Designing a minibinder against a Dendrobium TF-B3 protein

The target is a TF-B3 domain-containing protein from Dendrobium, and the sequence used may be just one domain of it.

Target sequence: MNGEWVLVAEKMLQASDLNTNQNRLLLRRCDAQKRLLPLLRQSELEAVMNSNGGLNIEISTANCDKVFEVQFKHWGSSKGFIFNGRGWRNLRSHFKEMLTEGNILRFYRFRGDGEREEGRDRKLQMRMVVVPSSEMMKAADILVSFRRKRPSAISAG

Starting binder, 66 residues: MFDKKYTKKLKALAKMLKKAMKNPSLAPEVVKEAREIAKEYFPGMDEEEGIQTMLSTAFFEVLMSQ

The predicted pose of the binder on its target:
């Protein structure tokens, strides 16, 4: 199977993304417009742009084998794009200890020959990875040790 | 994709990472294992990014298991 995991959205968590009363992740406009929308079939794009419920997508994480069905939609009043719905609420609750302000969420999709071709009935699937903030990275001295042990003399040429 | 085999490897990596946080001489072994897991479960991802991904994920496993 020829293919690769491609980054399609990245967001540093803000306080508003963690507010349980708002229950949404606000995406960067460039990620939504340039990376996510082009992946959609016409009917899916219509759901994102015009449906009250948005488009159901599947998100899995590297920390668990559970799949969350999340809503992806255009939020007309703010002119932004969000992930929301019960699936997003469940994901946020399940990973509440990892999802703190300043941590970075990265969303990847698998891009390969024949994936999501017209006529195939699979939802858009993504993997979410959480990257700890710089303050949390201080507790992971091993990442610093990893960088210092790279053989720079051969590669730097 | 993230099956029980993956979960076992992730938990083992987290244990290795926890030990390496106390003994930095273990860092190369942790990095090697992180690289191998990333090759299997994030094929096509840049090698450096894959190592970062697995170390970040393992770090949160250590944190959440305390």
């Amino acid at each position: 199977m020829n293919g690769e995991w491609v980054l399609v959205a990245e967001k540093m968590l803000q306080a508003s993304d963690l507010n349980t009363n708002q229950n949404r992740l606000l995406l960067r406009r460039c990620d939504a417009q340039k990376r996510l929308l082009p992946l959609l079939r016409q009917s899916e794009l219509e759901a994102v742009m015009n449906s009250n419920g948005g488009l159901n997508i599947e998100i899995s994480t590297a920390n668990c084998d559970k799949v969350f069905e999340v809503q992806f939609k255009h939020w007309g009043s703010s002119k932004g794009f969000i992930f929301n719905g019960r699936g997003w609420r469940n994901l946020r609750s399940h990973f509440k200890e990892m999802l703190t302000e300043g941590n970075i969420l990265r969303f990847y999709r698998f891009r390969g020959d024949g994936e999501r071709e017209e006529g195939r009935d699979r939802k858009l699937q993504m993997r979410m990875v959480v990257v700890p903030s710089s303050e949390m990275m201080k507790a992971a001295d091993i990442l610093v040790s990893f960088r210092r042990k790279r053989p720079s003399a051969i590669s730097a040429g | 994709m993230f099956d029980k085999k993956y979960t076992k490897k992730l938990k083992a990596l987290a244990k290795m990472l926890k030990k390496a946080m106390k003994n930095p001489s273990l860092a190369p072994e942790v990095v090697k294992e992180a690289r191998e897991i990333a090759k299997e479960y994030f094929p096509g991802m840049d090698e450096e990014e894959g190592i970062q991904t697995m170390l970040s994920t393992a770090f949160f496993e250590v944190l959440m298991s305390q």

The site spans target strands bearing W5, Y108 and V129–V131, the T61–D65 loop, and helices and loops around M98 and M136–F146. All structures and binding effects here come from computation, and none has been measured. Each step makes substitutions in the parent, the best-ranked binder up to that point, and is compared with it.

1. Problem: What does F60N, in binder helix 3, do? Solution: It is predicted to be beneficial and is carried forward. The phenylalanine lies against target M98, V130, P132 and M136. Asparagine keeps the M98 contact and hydrogen-bonds to the V130 backbone, suggesting that this mostly nonpolar patch also rewards a compact polar group.

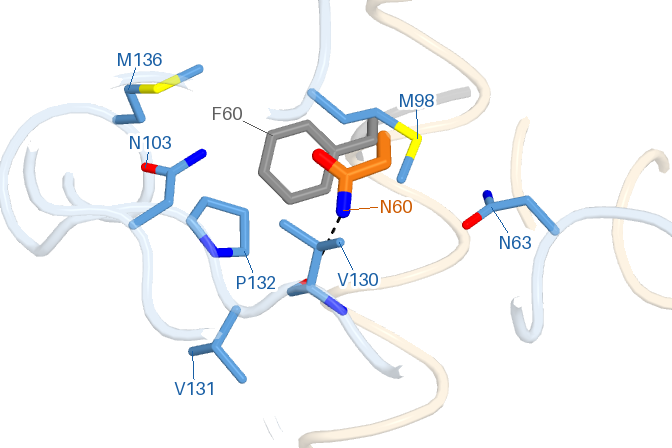
F60N near target M98, V130, P132 and M136, with the old side chain gray, the new one orange and target residues blue. In every panel, a dashed line is a polar contact in that particular model; the description keeps to bonds found in a majority of the models.

2. Problem: How does M21W+Y41V, in helix 1 and helix 2, fare? Solution: It ranks far worse. Either residue at binder position 21 only grazes target A139. The backbone hydrogen bond from position 41 moves from target W5 to R127, the binder settles differently, and its Y6 loses hold of target A62. Neither substitution can be blamed individually.

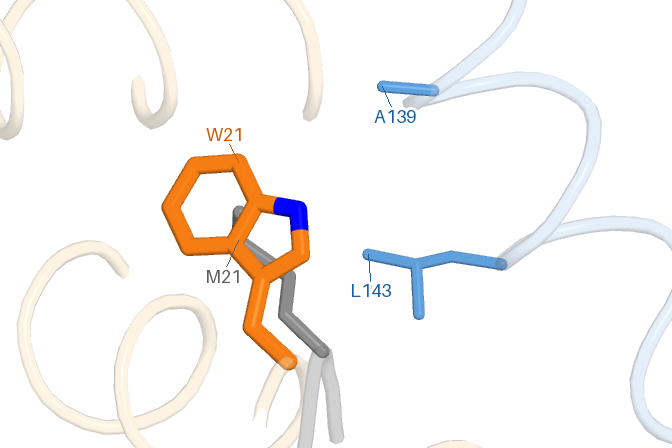
M21W beside target A139 and L143.

3. Problem: What follows from F2Q+P43F, both in binder loops? Solution: The variant is expected to be a weaker binder. Glutamine gives up the ring's contacts with target A62 and R127 and just brushes D65. Phenylalanine at 43 meets target M1 but loses proline's packing and backbone hydrogen bond with W5. Either loss could matter.

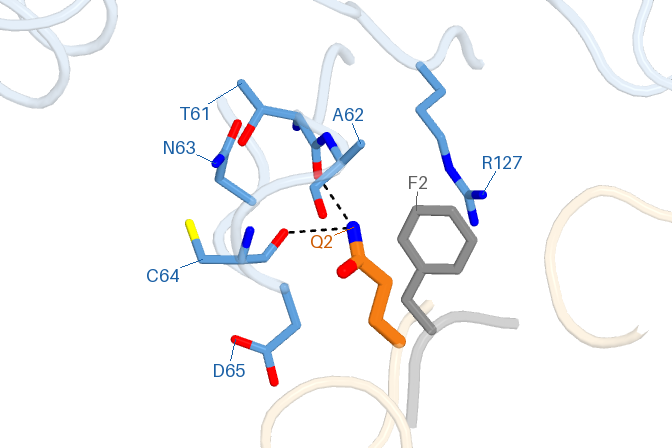
F2Q with target A62, D65 and R127.

4. Problem: What is the effect of F59Y+N60I in helix 3? Solution: It is predicted to be neutral, so the parent stays. Tyrosine covers target P132 and M136 as phenylalanine does. Isoleucine trades the backbone hydrogen bond for packing against target N63, F95, V130 and P132. That packing may compensate, or the substitutions may offset each other.

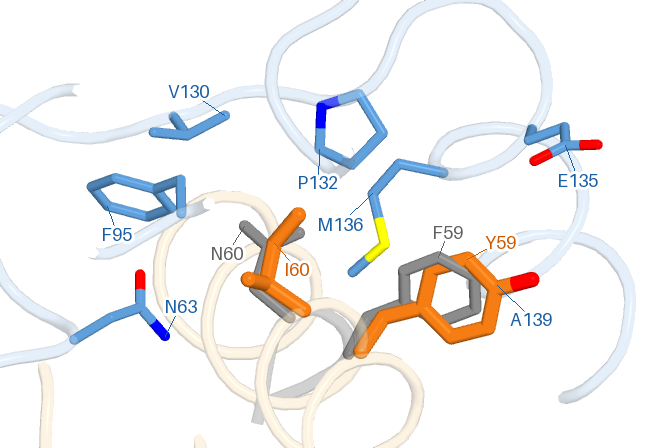
F59Y+N60I among target N63, F95, V130, P132 and M136.

5. Problem: How does S56R+L63N, in helix 3, compare? Solution: It ranks far worse, and no reliable binding arrangement emerges. In the parent, binder S56 sits lightly against target V130–P132 and binder L63 rests on target M136. Arginine may be too large, or asparagine too polar, but there are no dependable new contacts to judge by.

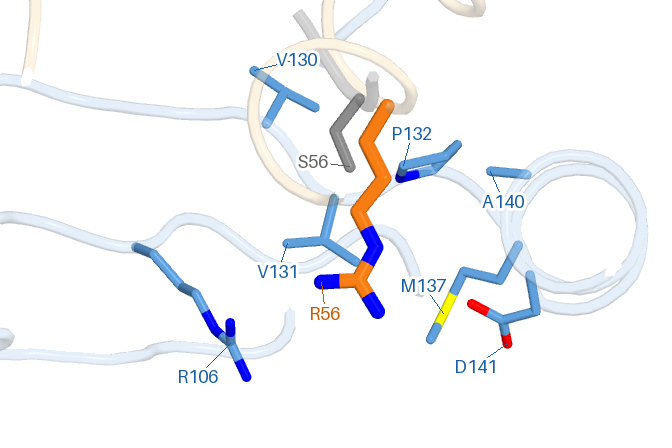
S56R near target V130, V131 and P132.

6. Problem: What happens with Q52K+N60F in helix 3? Solution: The pair is predicted to destabilize the complex greatly. Lysine reaches target V144, whereas glutamine skims R148 and P151. The restored ring contacts target M98 and V130–P132 without the hydrogen bond, and the binder repositions. This agrees with step 1, though lysine may add to the penalty.

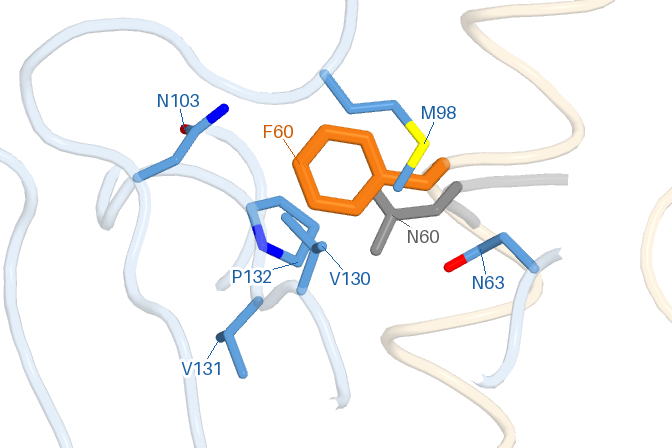
N60F against target M98 and V130–P132.

7. Problem: What comes of A27K+F59Y, in helix 2 and helix 3? Solution: This variant is expected to be a stronger binder and becomes the parent. Alanine has no lasting target contact, while lysine forms a salt bridge and a hydrogen bond with target D141, the latter to its backbone. Tyrosine extends the ring's contacts from target P132 and M136 to A140 and I142. Both could help, and neither is tested alone.

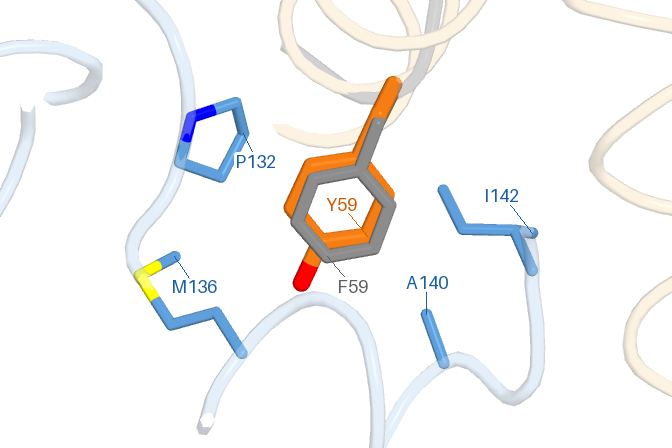
F59Y with target P132, M136, A140 and I142.

8. Problem: What does T53A, in helix 3, do? Solution: It is predicted to be deleterious. Both side chains touch target V129, so the contacts say little. The smaller alanine probably fills the space less well.

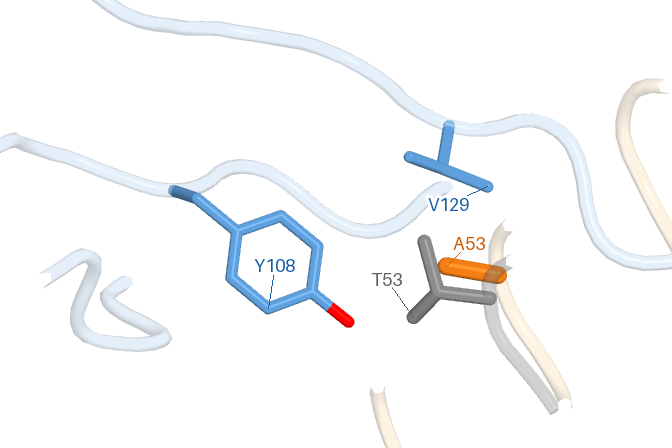
T53A beside target Y108 and V129.

9. Problem: How does T57V+E61Q, in helix 3, fare? Solution: It ranks worse. Glutamine preserves glutamate's hydrogen bond to target N63. Valine retains the contact with target A62 and the backbone hydrogen bond to N63, but no longer packs against N63. Binder L10 also loses touch with that residue.

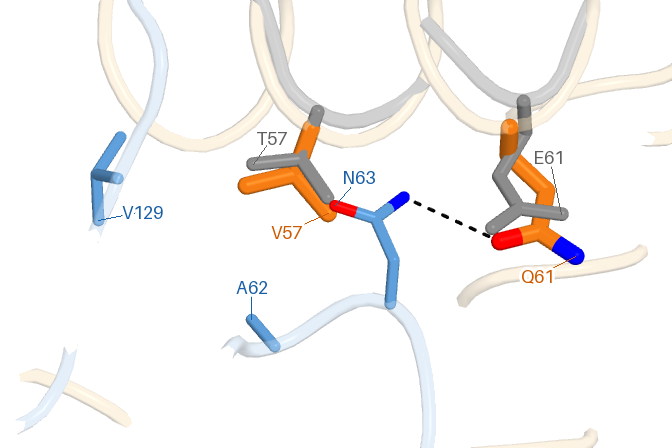
T57V+E61Q near target A62, N63 and V129.

10. Problem: And T57V alone? Solution: It is predicted to destabilize the complex. Binder positions 57 and 10 again stop packing against target N63, so E61Q is not needed for a penalty. Valine nearly matches threonine in shape, which suggests that a hydroxyl suits this polar neighbor better than a methyl.

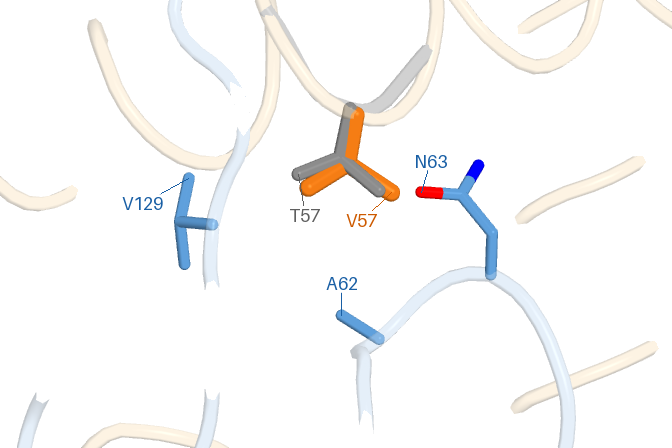
T57V near target A62, N63 and V129.

11. Problem: What is the effect of T7K+L13V in helix 1? Solution: The pair is predicted to stabilize the complex and is kept. Threonine has no persistent target contact, while lysine forms a salt bridge with target D65. Position 13 stays clear of the target with either residue. Binder F2 and M45 also gain contact with target W5. The charge pairing is a plausible cause, but an indirect effect of valine is possible.

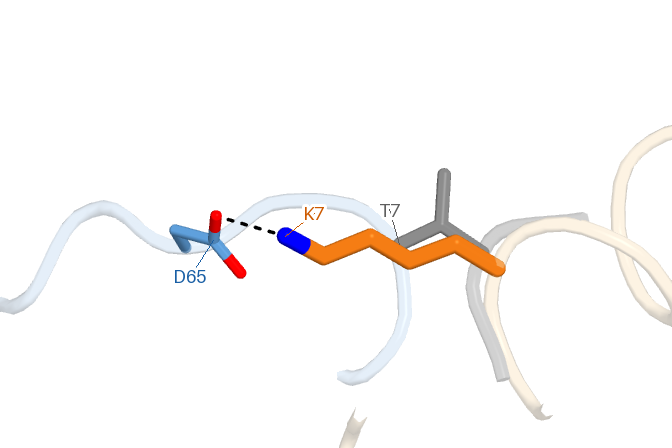
T7K with target D65.

12. Problem: What follows from E48M in helix 3? Solution: The ranking is essentially unchanged, and the parent stands. Both side chains lie against target F146, so that contact apparently does not depend on the charge.

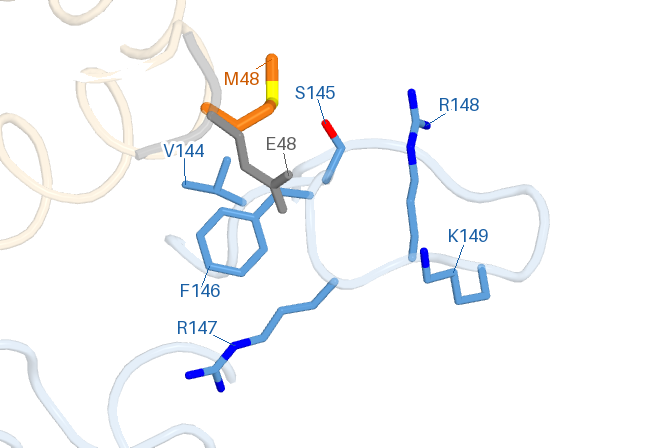
E48M beside target F146 and its neighbors.

13. Problem: How does P43Y+Q52N, in a loop and helix 3, compare? Solution: It is expected to be a weaker binder. Tyrosine keeps the target E4 contact and the backbone hydrogen bond with W5, but loses proline's packing against W5 and F110. In this parent, binder Q52 hydrogen-bonds to target R106 and contacts V131 and L143, whereas the shorter asparagine hardly reaches L143. Either change could be responsible.

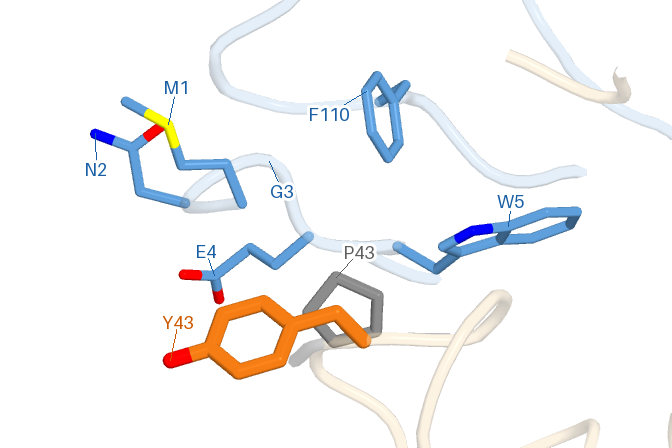
P43Y near target E4, W5 and F110.

14. Problem: What does T53L, in helix 3, do? Solution: It is predicted to be strongly deleterious. Leucine adds target Y108 to threonine's V129 contact, yet binder Y41 loses its backbone hydrogen bond to target W5, and binder K27 leaves target I142. Together with step 8, this suggests a snug space that alanine underfills and leucine crowds.

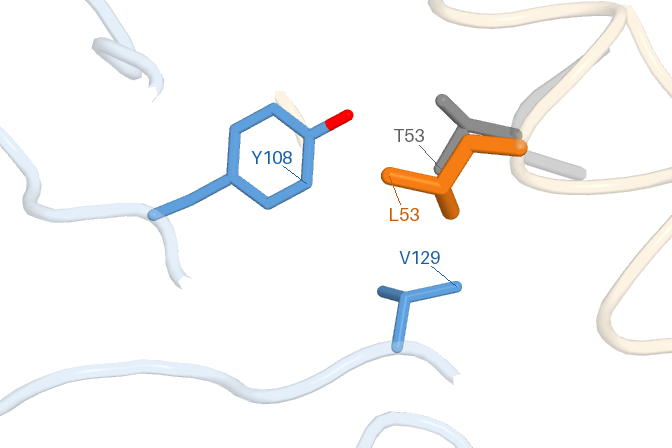
T53L against target Y108 and V129.

15. Problem: What comes of V31I in helix 2? Solution: It is predicted to be neutral and is not kept. The extra carbon turns a glancing touch on target I142 into closer packing, without evident benefit.

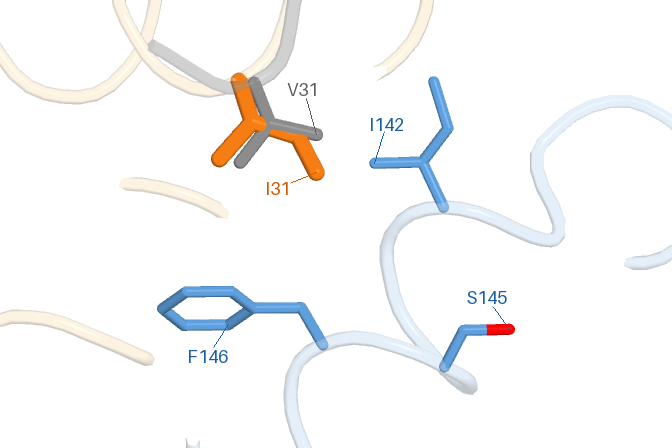
V31I near target I142, S145 and F146.

16. Problem: How does E48P+M64F, in helix 3, fare? Solution: It ranks far worse. Proline still meets target F146 but may strain the helix. Phenylalanine contacts target M98 alone, whereas flexible methionine also reaches F95. Binder F2, Y41 and M45 all lose contacts with target W5. The two effects cannot be separated.

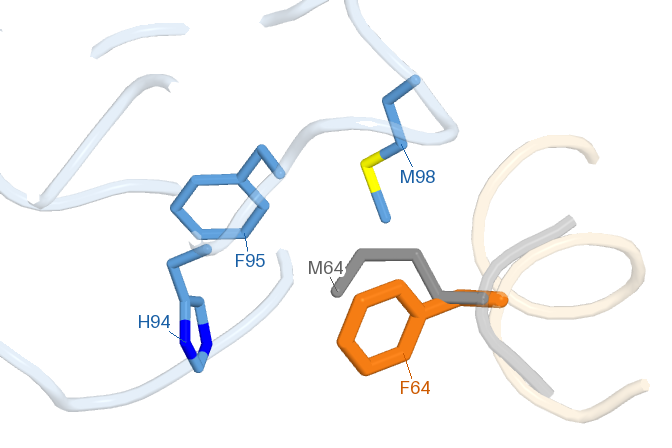
M64F beside target H94, F95 and M98.

17. Problem: What happens with F2W+V31I, in a loop and helix 2? Solution: Predicted binding stays about level, so the parent remains. Tryptophan adds target S60, T61 and R127 to the W5 and A62 contacts, and isoleucine meets target L143. Meanwhile binder Y6 loses its hydrogen bond to the target A62 backbone, so gains and losses may cancel.

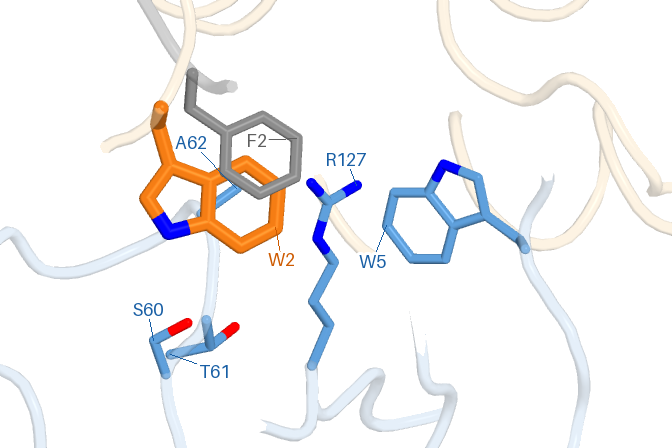
F2W among target W5, S60, T61, A62 and R127.

18. Problem: What is the effect of K7Y in helix 1? Solution: It ranks about the same and is not adopted. Tyrosine replaces the salt bridge to target D65 with packing and hydrogen bonds to the backbone of C64 and D65. This loop seems to accept either kind of partner.

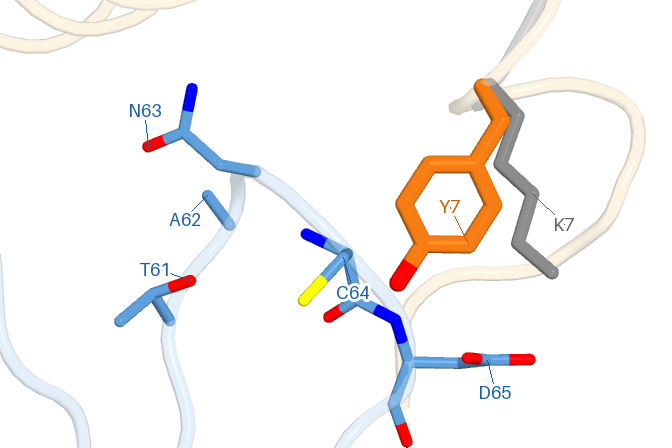
K7Y along the target loop from T61 to D65.

The best design is that of step 11, carrying T7K+L13V+A27K+F59Y+F60N. It ranks far better than the start, and its interface is predicted with confidence.

Final sequence: MFDKKYKKKLKAVAKMLKKAMKNPSLKPEVVKEAREIAKEYFPGMDEEEGIQTMLSTAYNEVLMSQ

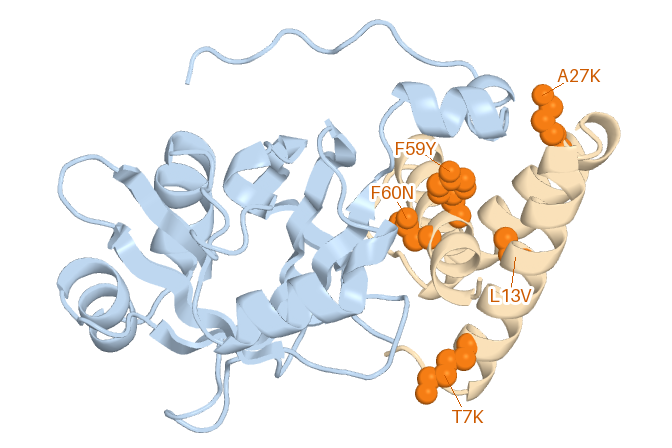
The final complex, with the target pale blue, the binder pale orange and side chains that differ from the start as orange spheres.

The predictions favor a binder whose helix 3 fits closely along the target. They prefer threonine at binder position 53 against target V129, threonine at 57 beside target N63, and asparagine over phenylalanine at 60, where it bonds to the target V130 backbone. Isoleucine at 60 is tolerated alongside F59Y. Less certainly, since the evidence comes from paired substitutions, they favor an aromatic ring at 59 over target P132 and M136, glutamine at 52 reaching target R106, methionine at 64 against target F95 and M98, and proline at 43 against target W5.

Elsewhere, the predictions favor an aromatic residue at binder position 2 and lysine or tyrosine at 7 facing target D65. Lysine at 27 belongs to the best design, though there it lies against target I142 without the earlier D141 salt bridge. Positions 31 and 48 tolerate the nonpolar replacements V31I and E48M with no predicted gain. The predictions argue against shrinking or enlarging position 53 and removing the hydroxyl at 57, and they urge caution with arginine at 56, asparagine at 63, proline at 48 and changes that loosen the hold on target W5.